# Substitutions in a minibinder against a Bacteroides fimbrial subunit

A methionine on one of the target's strands meets two helices of a 90-residue minibinder, offering both a nonpolar side chain and a backbone that can hydrogen-bond. The target is the Major fimbrial subunit protein N-terminal domain-containing protein from Bacteroides.

Target sequence: MMNRYNNILQIALSAIFLLAGCEKADTAADSDARHTTLRVTTVPMTIVGEQVPYDTRASKPLNPEDENVIYSLAVLVFDESEGVLHKFDKSGKYYKYIDLKDENGNGLLSTKLPIEDFPVQPDETYTICLVANLSEEQVEKIINDMMADGTAFIHEFQEVSVMIPYVAPDKADGQLETGHVREIYMFGYYRGEVSAHGEISISLGRIISRLEIAFTIDKEPDPENTFYMRMNNLESHAHLFPIEKSPGKYAPTGISRVSSLDNKRYTLYFYAAPNSALDTTRALNLEVWYGPKDLVDLNSITTQHMGYTTIYLCNDQPGVENRNYQLNRNSVYRFNIKLTDKE

Starting binder: MLTREERYKLKIKIMMLLETIEELIEKNPDEADEIVEAAKEFFEEFLEERGRDPEKIERAYEESENYDEFLAMIYGLVANILDAEVEEEE

Here is the predicted structure of the unmutated complex.
Amino acid sequence: MMNRYNNILQIALSAIFLLAGCEKADTAADSDARHTTLRVTTVPMTIVGEQVPYDTRASKPLNPEDENVIYSLAVLVFDESEGVLHKFDKSGKYYKYIDLKDENGNGLLSTKLPIEDFPVQPDETYTICLVANLSEEQVEKIINDMMADGTAFIHEFQEVSVMIPYVAPDKADGQLETGHVREIYMFGYYRGEVSAHGEISISLGRIISRLEIAFTIDKEPDPENTFYMRMNNLESHAHLFPIEKSPGKYAPTGISRVSSLDNKRYTLYFYAAPNSALDTTRALNLEVWYGPKDLVDLNSITTQHMGYTTIYLCNDQPGVENRNYQLNRNSVYRFNIKLTDKE
Amino acid sequence: MLTREERYKLKIKIMMLLETIEELIEKNPDEADEIVEAAKEFFEEFLEERGRDPEKIERAYEESENYDEFLAMIYGLVANILDAEVEEEE
Repeated sequence: MMNRYNNILQIALSAIFLLAGCEKADTAADSDARHTTLRVTTVPMTIVGEQVPYDTRASKPLNPEDENVIYSLAVLVFDESEGVLHKFDKSGKYYKYIDLKDENGNGLLSTKLPIEDFPVQPDETYTICLVANLSEEQVEKIINDMMADGTAFIHEFQEVSVMIPYVAPDKADGQLETGHVREIYMFGYYRGEVSAHGEISISLGRIISRLEIAFTIDKEPDPENTFYMRMNNLESHAHLFPIEKSPGKYAPTGISRVSSLDNKRYTLYFYAAPNSALDTTRALNLEVWYGPKDLVDLNSITTQHMGYTTIYLCNDQPGVENRNYQLNRNSVYRFNIKLTDKE
Repeated sequence: MLTREERYKLKIKIMMLLETIEELIEKNPDEADEIVEAAKEFFEEFLEERGRDPEKIERAYEESENYDEFLAMIYGLVANILDAEVEEEE
């Protein structure tokens, strides 16, 4: 039976594909009316834990320089008095989208923008939000959804989340779904007055983090066996605005075969959205199977394994009664784990 | 045959469709099963059009504990398919 929602989904998909036309950034010439500039930089990622060995055949990490690149910016301006989203007069849109890519597709590590066309008054206070590396189509959908009742408020924007474009990181040695495209979403904001001249600054933070997981095995390696892994309770979405509670949209990855040069030491790279878990119920965890390395259907390992354990990714402070399972944004988490026969 | 940039844009459009489906479920909770069935049929056809096994959609549906989990698994399946097509370009 044809479901009425089949037609609605086809119409929605067609509308999404018709949302083409990302315009190249066009910096207006300086004017005497306003000379304030906006400096945009990135926040260094917070390192948590001790360094793991950088060598893996199980995954292909992002180039660390790609994690710092700004390819585009979306600007949202909220007034402070009512928290209302303001329209940009030139475009008639409730956002400004700036494509920062050059002819070769390269982005920038930092930039400066004129703000003469921003919907601000010199004697008033605003919250100016920057969202980096979303497509214009994604931004337009977010804004249209918030504006459905004619007015959008910052407290509604603070609840906005986006699906994270995880990808398989490598095709050489198994499939891991926790990789990422090179465009890493970032967010930052400025709250304050905007004077007629001067400079304001926004530092962008990545809305996701990188996990670096090293584990060693306390037993003799068997060349006919290997490890298989799946990440559970991975948040599929992240908020744009930094709020403490994560969206709570969990999913497992697929099962991947993991290998190393010596079959004793393994290093994995994962990208993950923040997770606000308070205990193991929704804590990010890694399922680990040990079994035959030549399985054709990797899902068979769940019934054909010779060993199985679950590793909860938490901070490295053992003995603390309330273990910290939280995963924050804009961080690199380093986990060093020793596996025993019982685990 | 799509370029790498065209495949990235398609991944983003699929993500946006999945977010639209989430919104439909939130606005129409009494019809969530019907909406999810439509999504399931849509993505089964999407896989078939690309020469892939549509039963992977049914498996994702059966393995998921809730609708959010199902939609996240759909994204992962589509992303992997699109990445495989980039490999064929090489």

That methionine is M163. Each step makes one binder substitution in the parent sequence, meaning the best design so far. All structures and effects on binding are computed, not measured.

## Step 1: E19M

Problem: Tighter or looser binding after E19M?

Solution: Far looser, by prediction. Binder E19, in helix 1, hydrogen-bonds to the backbone of target M163. Methionine is a poor partner for that bond, which may explain why the variant cannot be placed reliably. E19 stays.

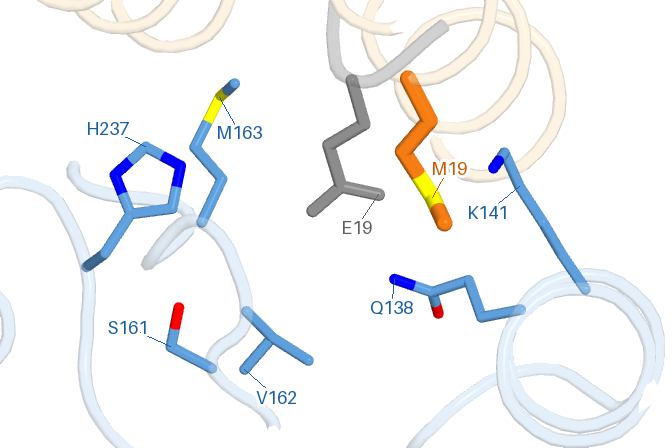
E19M near target K141, M163 and H237, with the old side chain gray, the new one orange and target residues blue. These views use one predicted model apiece and draw its polar contacts as dashes; the description keeps to bonds found in a majority of the models.

## Step 2: Y75F

Problem: Will the target be bound less tightly after Y75F?

Solution: No, about equally tightly in the model. Either ring, on binder helix 4, rests against target M163 and P165, so the hydroxyl seems dispensable. Although binder K13 gains a hydrogen bond to the backbone of target I16, the parent sequence stands.

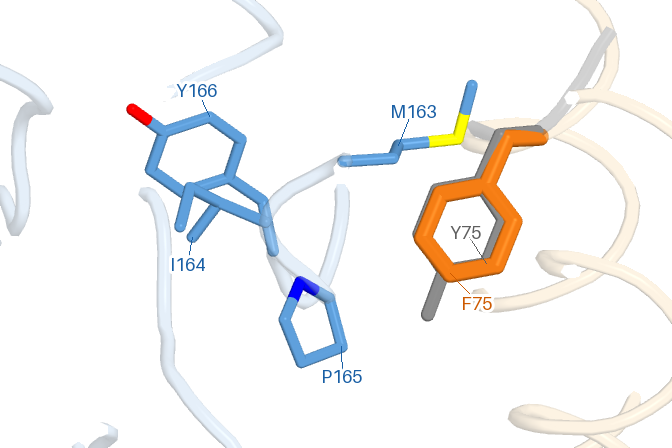
Y75F beside target M163 and P165.

## Step 3: Y75K

Problem: Is the Y75K variant expected to keep, gain or lose binding?

Solution: It is expected to lose a great deal. No dependable complex emerges, perhaps because lysine puts a charge where the ring meets the target's nonpolar M163 and P165. The substitution is dropped.

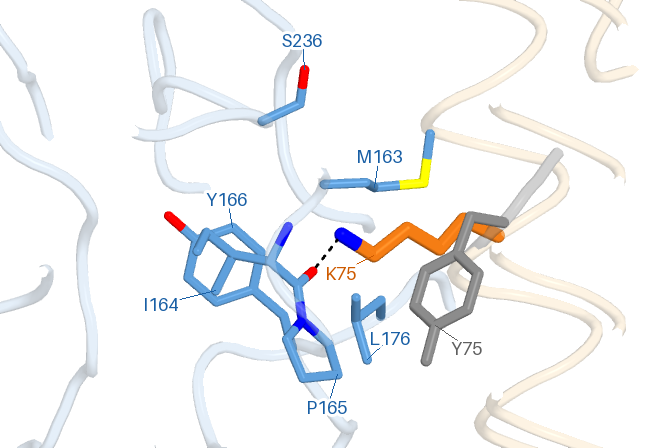
Y75K with target M163, P165, L176 and S236.

## Step 4: E19L

Problem: Given E19L, would the binder hold the target more firmly?

Solution: No, its predicted hold is far weaker, and its placement becomes uncertain. Leucine's side chain cannot hydrogen-bond to the backbone of target M163, which suggests, as with methionine, that nonpolar bulk cannot replace this link. E19 remains.

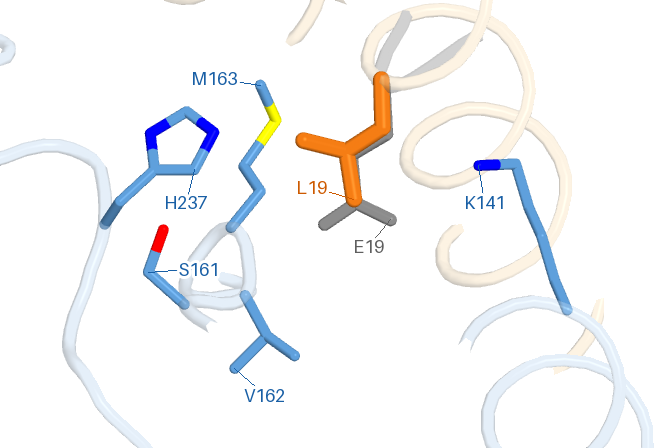
E19L laid onto the earlier design's pose, near target K141, M163 and H237.

## Step 5: K13M

Problem: Does K13M make binding tighter or looser?

Solution: Much looser, as modelled. Binder K13, in helix 1, lies against target I16 and F17. Methionine might seem suited to such neighbours, yet the variant finds no convincing fit. The contacts do not explain this, and K13 stays.

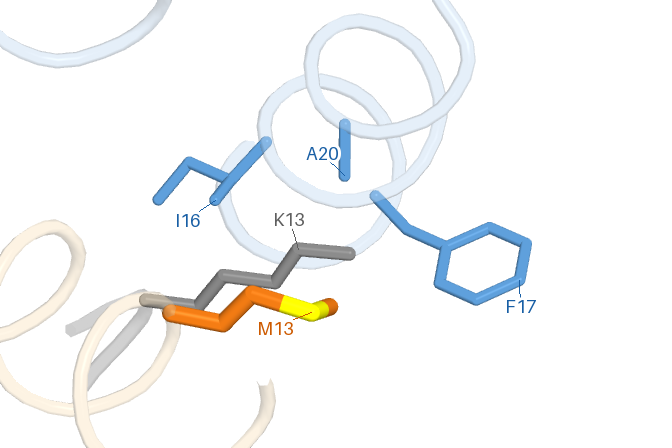
K13M facing target I16, F17 and A20.

## Step 6: N80D

Problem: Is the target held less tightly after N80D?

Solution: Yes, far less tightly, according to the prediction. Binder N80, in helix 4, touches target A168, whereas with aspartate the whole arrangement is in doubt. The two side chains are similar in shape, so the added negative charge is the likely cause. N80 is retained.

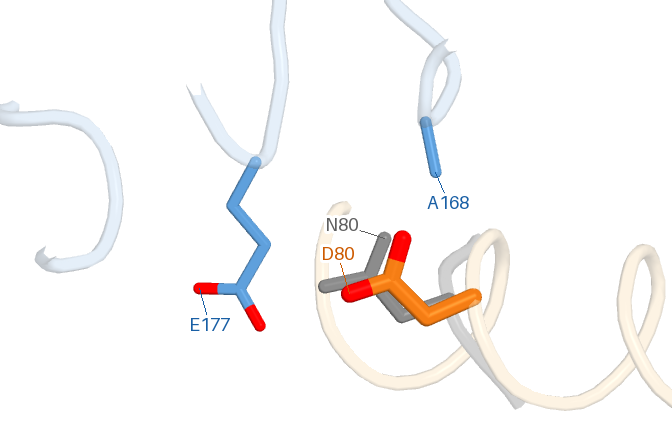
N80D near target A168 and E177.

## Step 7: Y75N

Problem: Should we expect Y75N to keep, gain or lose binding?

Solution: A large gain is expected. Asparagine gives up the ring's contact with target P165, still touches M163, and hydrogen-bonds to the backbone of I164. A short, neutral amide apparently suits this backbone better than a ring or lysine does. Binder E26 also gains a salt bridge to target K249. Y75N enters the parent sequence.

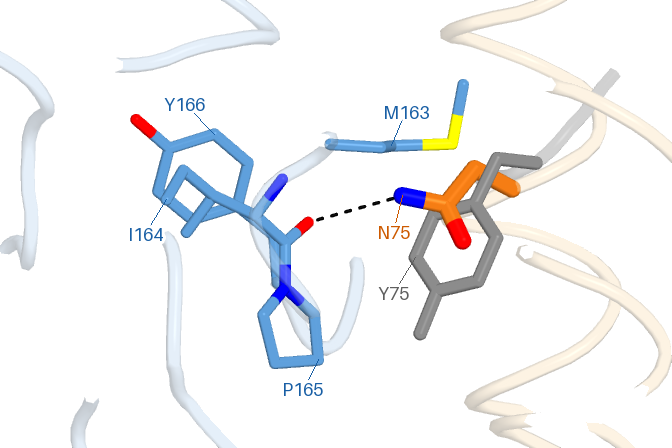
Y75N alongside target M163, I164 and P165.

## Step 8: E69L

Problem: Would E69L give the binder a firmer hold?

Solution: No, a far weaker one in the model. Binder E69, in helix 4, contacts target A251 and P252. Leucine keeps only P252, and binder M73 loses its own contact with that proline. Thinner coverage of this loop may account for the loss. E69 stays.

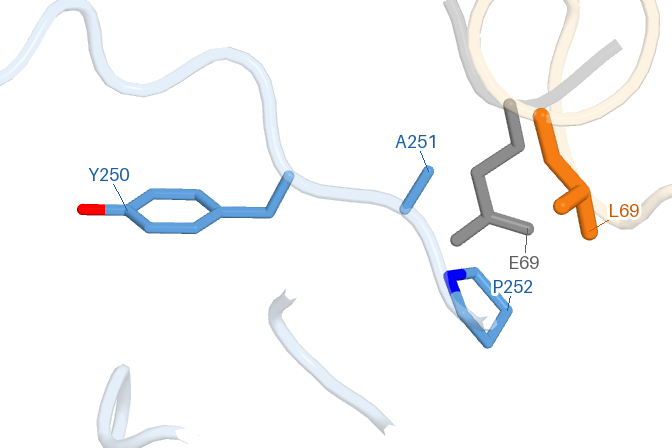
E69L beside target Y250, A251 and P252.

## Step 9: K11R

Problem: Tighter or looser binding with K11R?

Solution: Tighter, by prediction. Binder K11, in helix 1, has no consistent partner on the target. Arginine lies against target P165 and hydrogen-bonds to the backbone of Y166, probably helped by its longer reach and flat, donor-rich tip. K11R is carried forward.

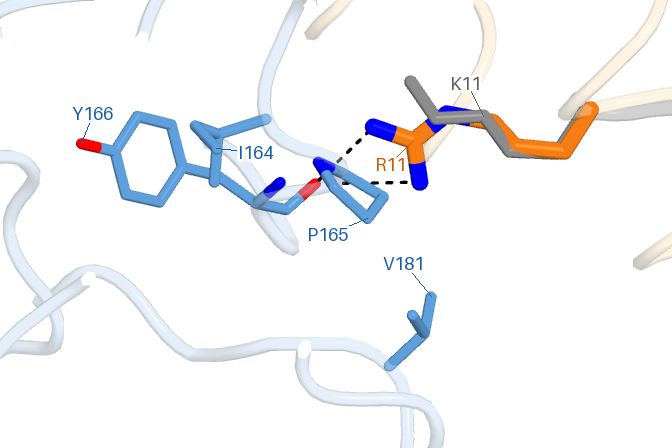
K11R near target P165 and Y166.

## Step 10: M16V

Problem: Will M16V leave the target less tightly bound?

Solution: Yes, computed binding is weaker. Binder M16, in helix 1, spans target I16, E137, Q138 and K141. Valine touches only Q138 and K141, and seems too short to fill the space. M16 remains.

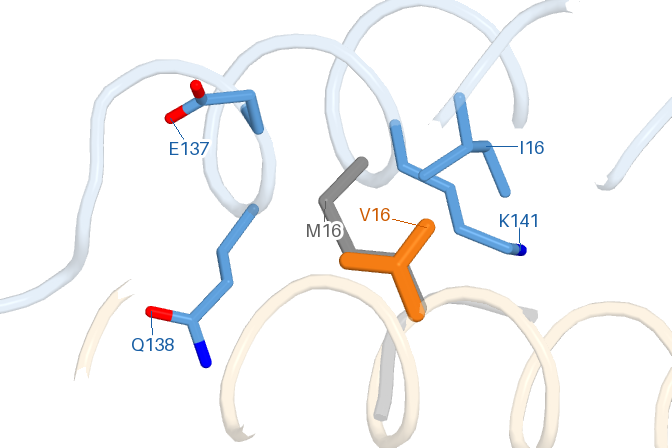
M16V among target I16, E137, Q138 and K141.

## Step 11: M15I

Problem: Is the M15I variant likely to keep, gain or lose binding?

Solution: It is predicted to gain. Both side chains reach target M163 and P165 from binder helix 1, so the contacts alone give no reason. The stiffer, branched isoleucine may fit this nonpolar patch more snugly. M15I joins the parent sequence.

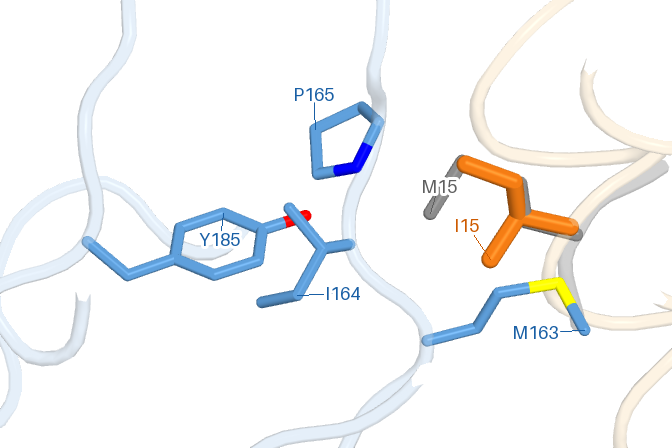
M15I with target M163, P165 and Y185.

## Step 12: L18Y

Problem: With L18Y, would the binder grip more firmly?

Solution: No, the modelled grip is far weaker. Binder L18, in helix 1, sits against target M163, while the tyrosine variant has no trustworthy bound position. The larger ring plausibly crowds the methionine. L18 is kept.

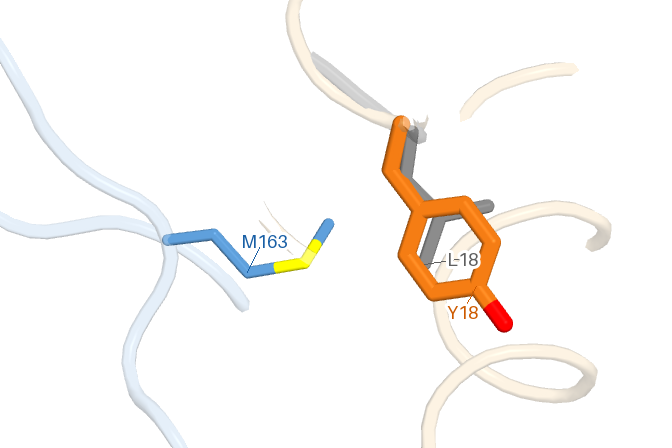
L18Y next to target M163.

## Step 13: T20E

Problem: Is binding tighter or looser after T20E?

Solution: Neither, really, in the prediction. Binder T20, in helix 1, only grazes target A12, I16 and K141. Glutamate leans on K141 and forms a salt bridge with it, perhaps adding little because binder E23 already pairs with that lysine. The parent sequence is unchanged.

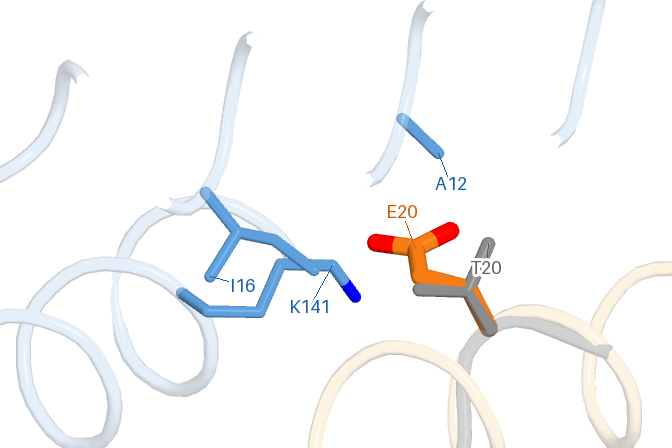
T20E near target A12, I16 and K141.

## Step 14: I12V

Problem: Will the target be bound less tightly with I12V?

Solution: Yes, less tightly, as computed. Either residue, in binder helix 1, touches target Q138, and binder N80 even gains a contact with target A168. These contacts leave the loss unexplained, though the smaller valine may pack less fully. I12 stays.

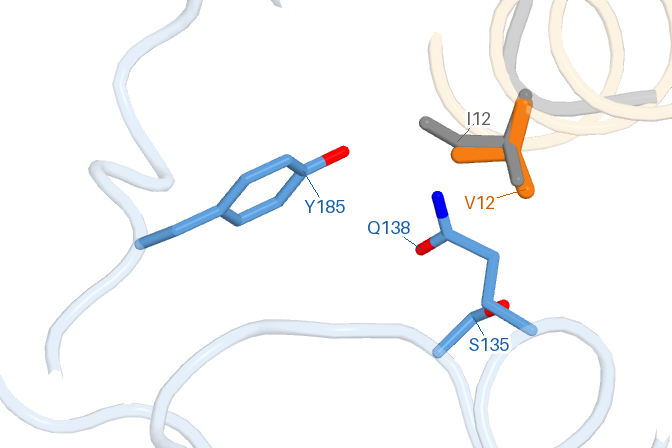
I12V beside target S135, Q138 and Y185.

## Step 15: R11D

Problem: Is R11D expected to keep, gain or lose binding?

Solution: A large loss is expected. Aspartate keeps neither of arginine's links to target P165 and Y166, probably because it is short and cannot donate a hydrogen bond. Binder R4 also loses its contact with target R182 and its salt bridge to target E183, and binder E63 loses its hydrogen bond to target N299. R11 remains.

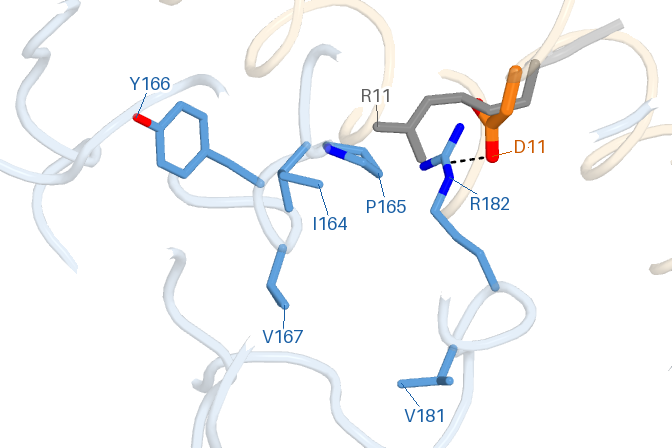
R11D with target P165, Y166 and R182.

## The resulting design

The best design combines K11R/M15I/Y75N. It is predicted to bind far better than the starting binder, and its interface is modelled with confidence.

Final binder: MLTREERYKLRIKIIMLLETIEELIEKNPDEADEIVEAAKEFFEEFLEERGRDPEKIERAYEESENYDEFLAMINGLVANILDAEVEEEE

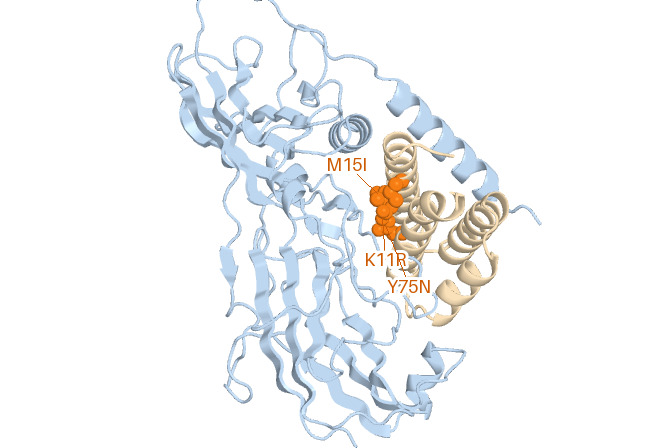
The whole final complex, with the target pale blue, the binder pale orange and the side chains of K11R/M15I/Y75N as orange spheres.

## What this target wants

The predictions favor a binder that meets both the backbone and the side chains of the target stretch from M163 to Y166. Binder E19, N75 and R11 supply hydrogen bonds to that backbone, while nonpolar I15 covers target M163 and P165, with binder L18 flanking the methionine. Nearby, they favor a long methionine at binder position 16, isoleucine at 12, lysine at 13, glutamate at 69 and neutral asparagine at 80.

In the binder, they disfavor nonpolar replacements at 19, valine at 12 or 16, tyrosine at 18, lysine at 75, aspartate at 11 or 80, methionine at 13 and leucine at 69. An extra salt bridge to target K141 brings no clear predicted benefit.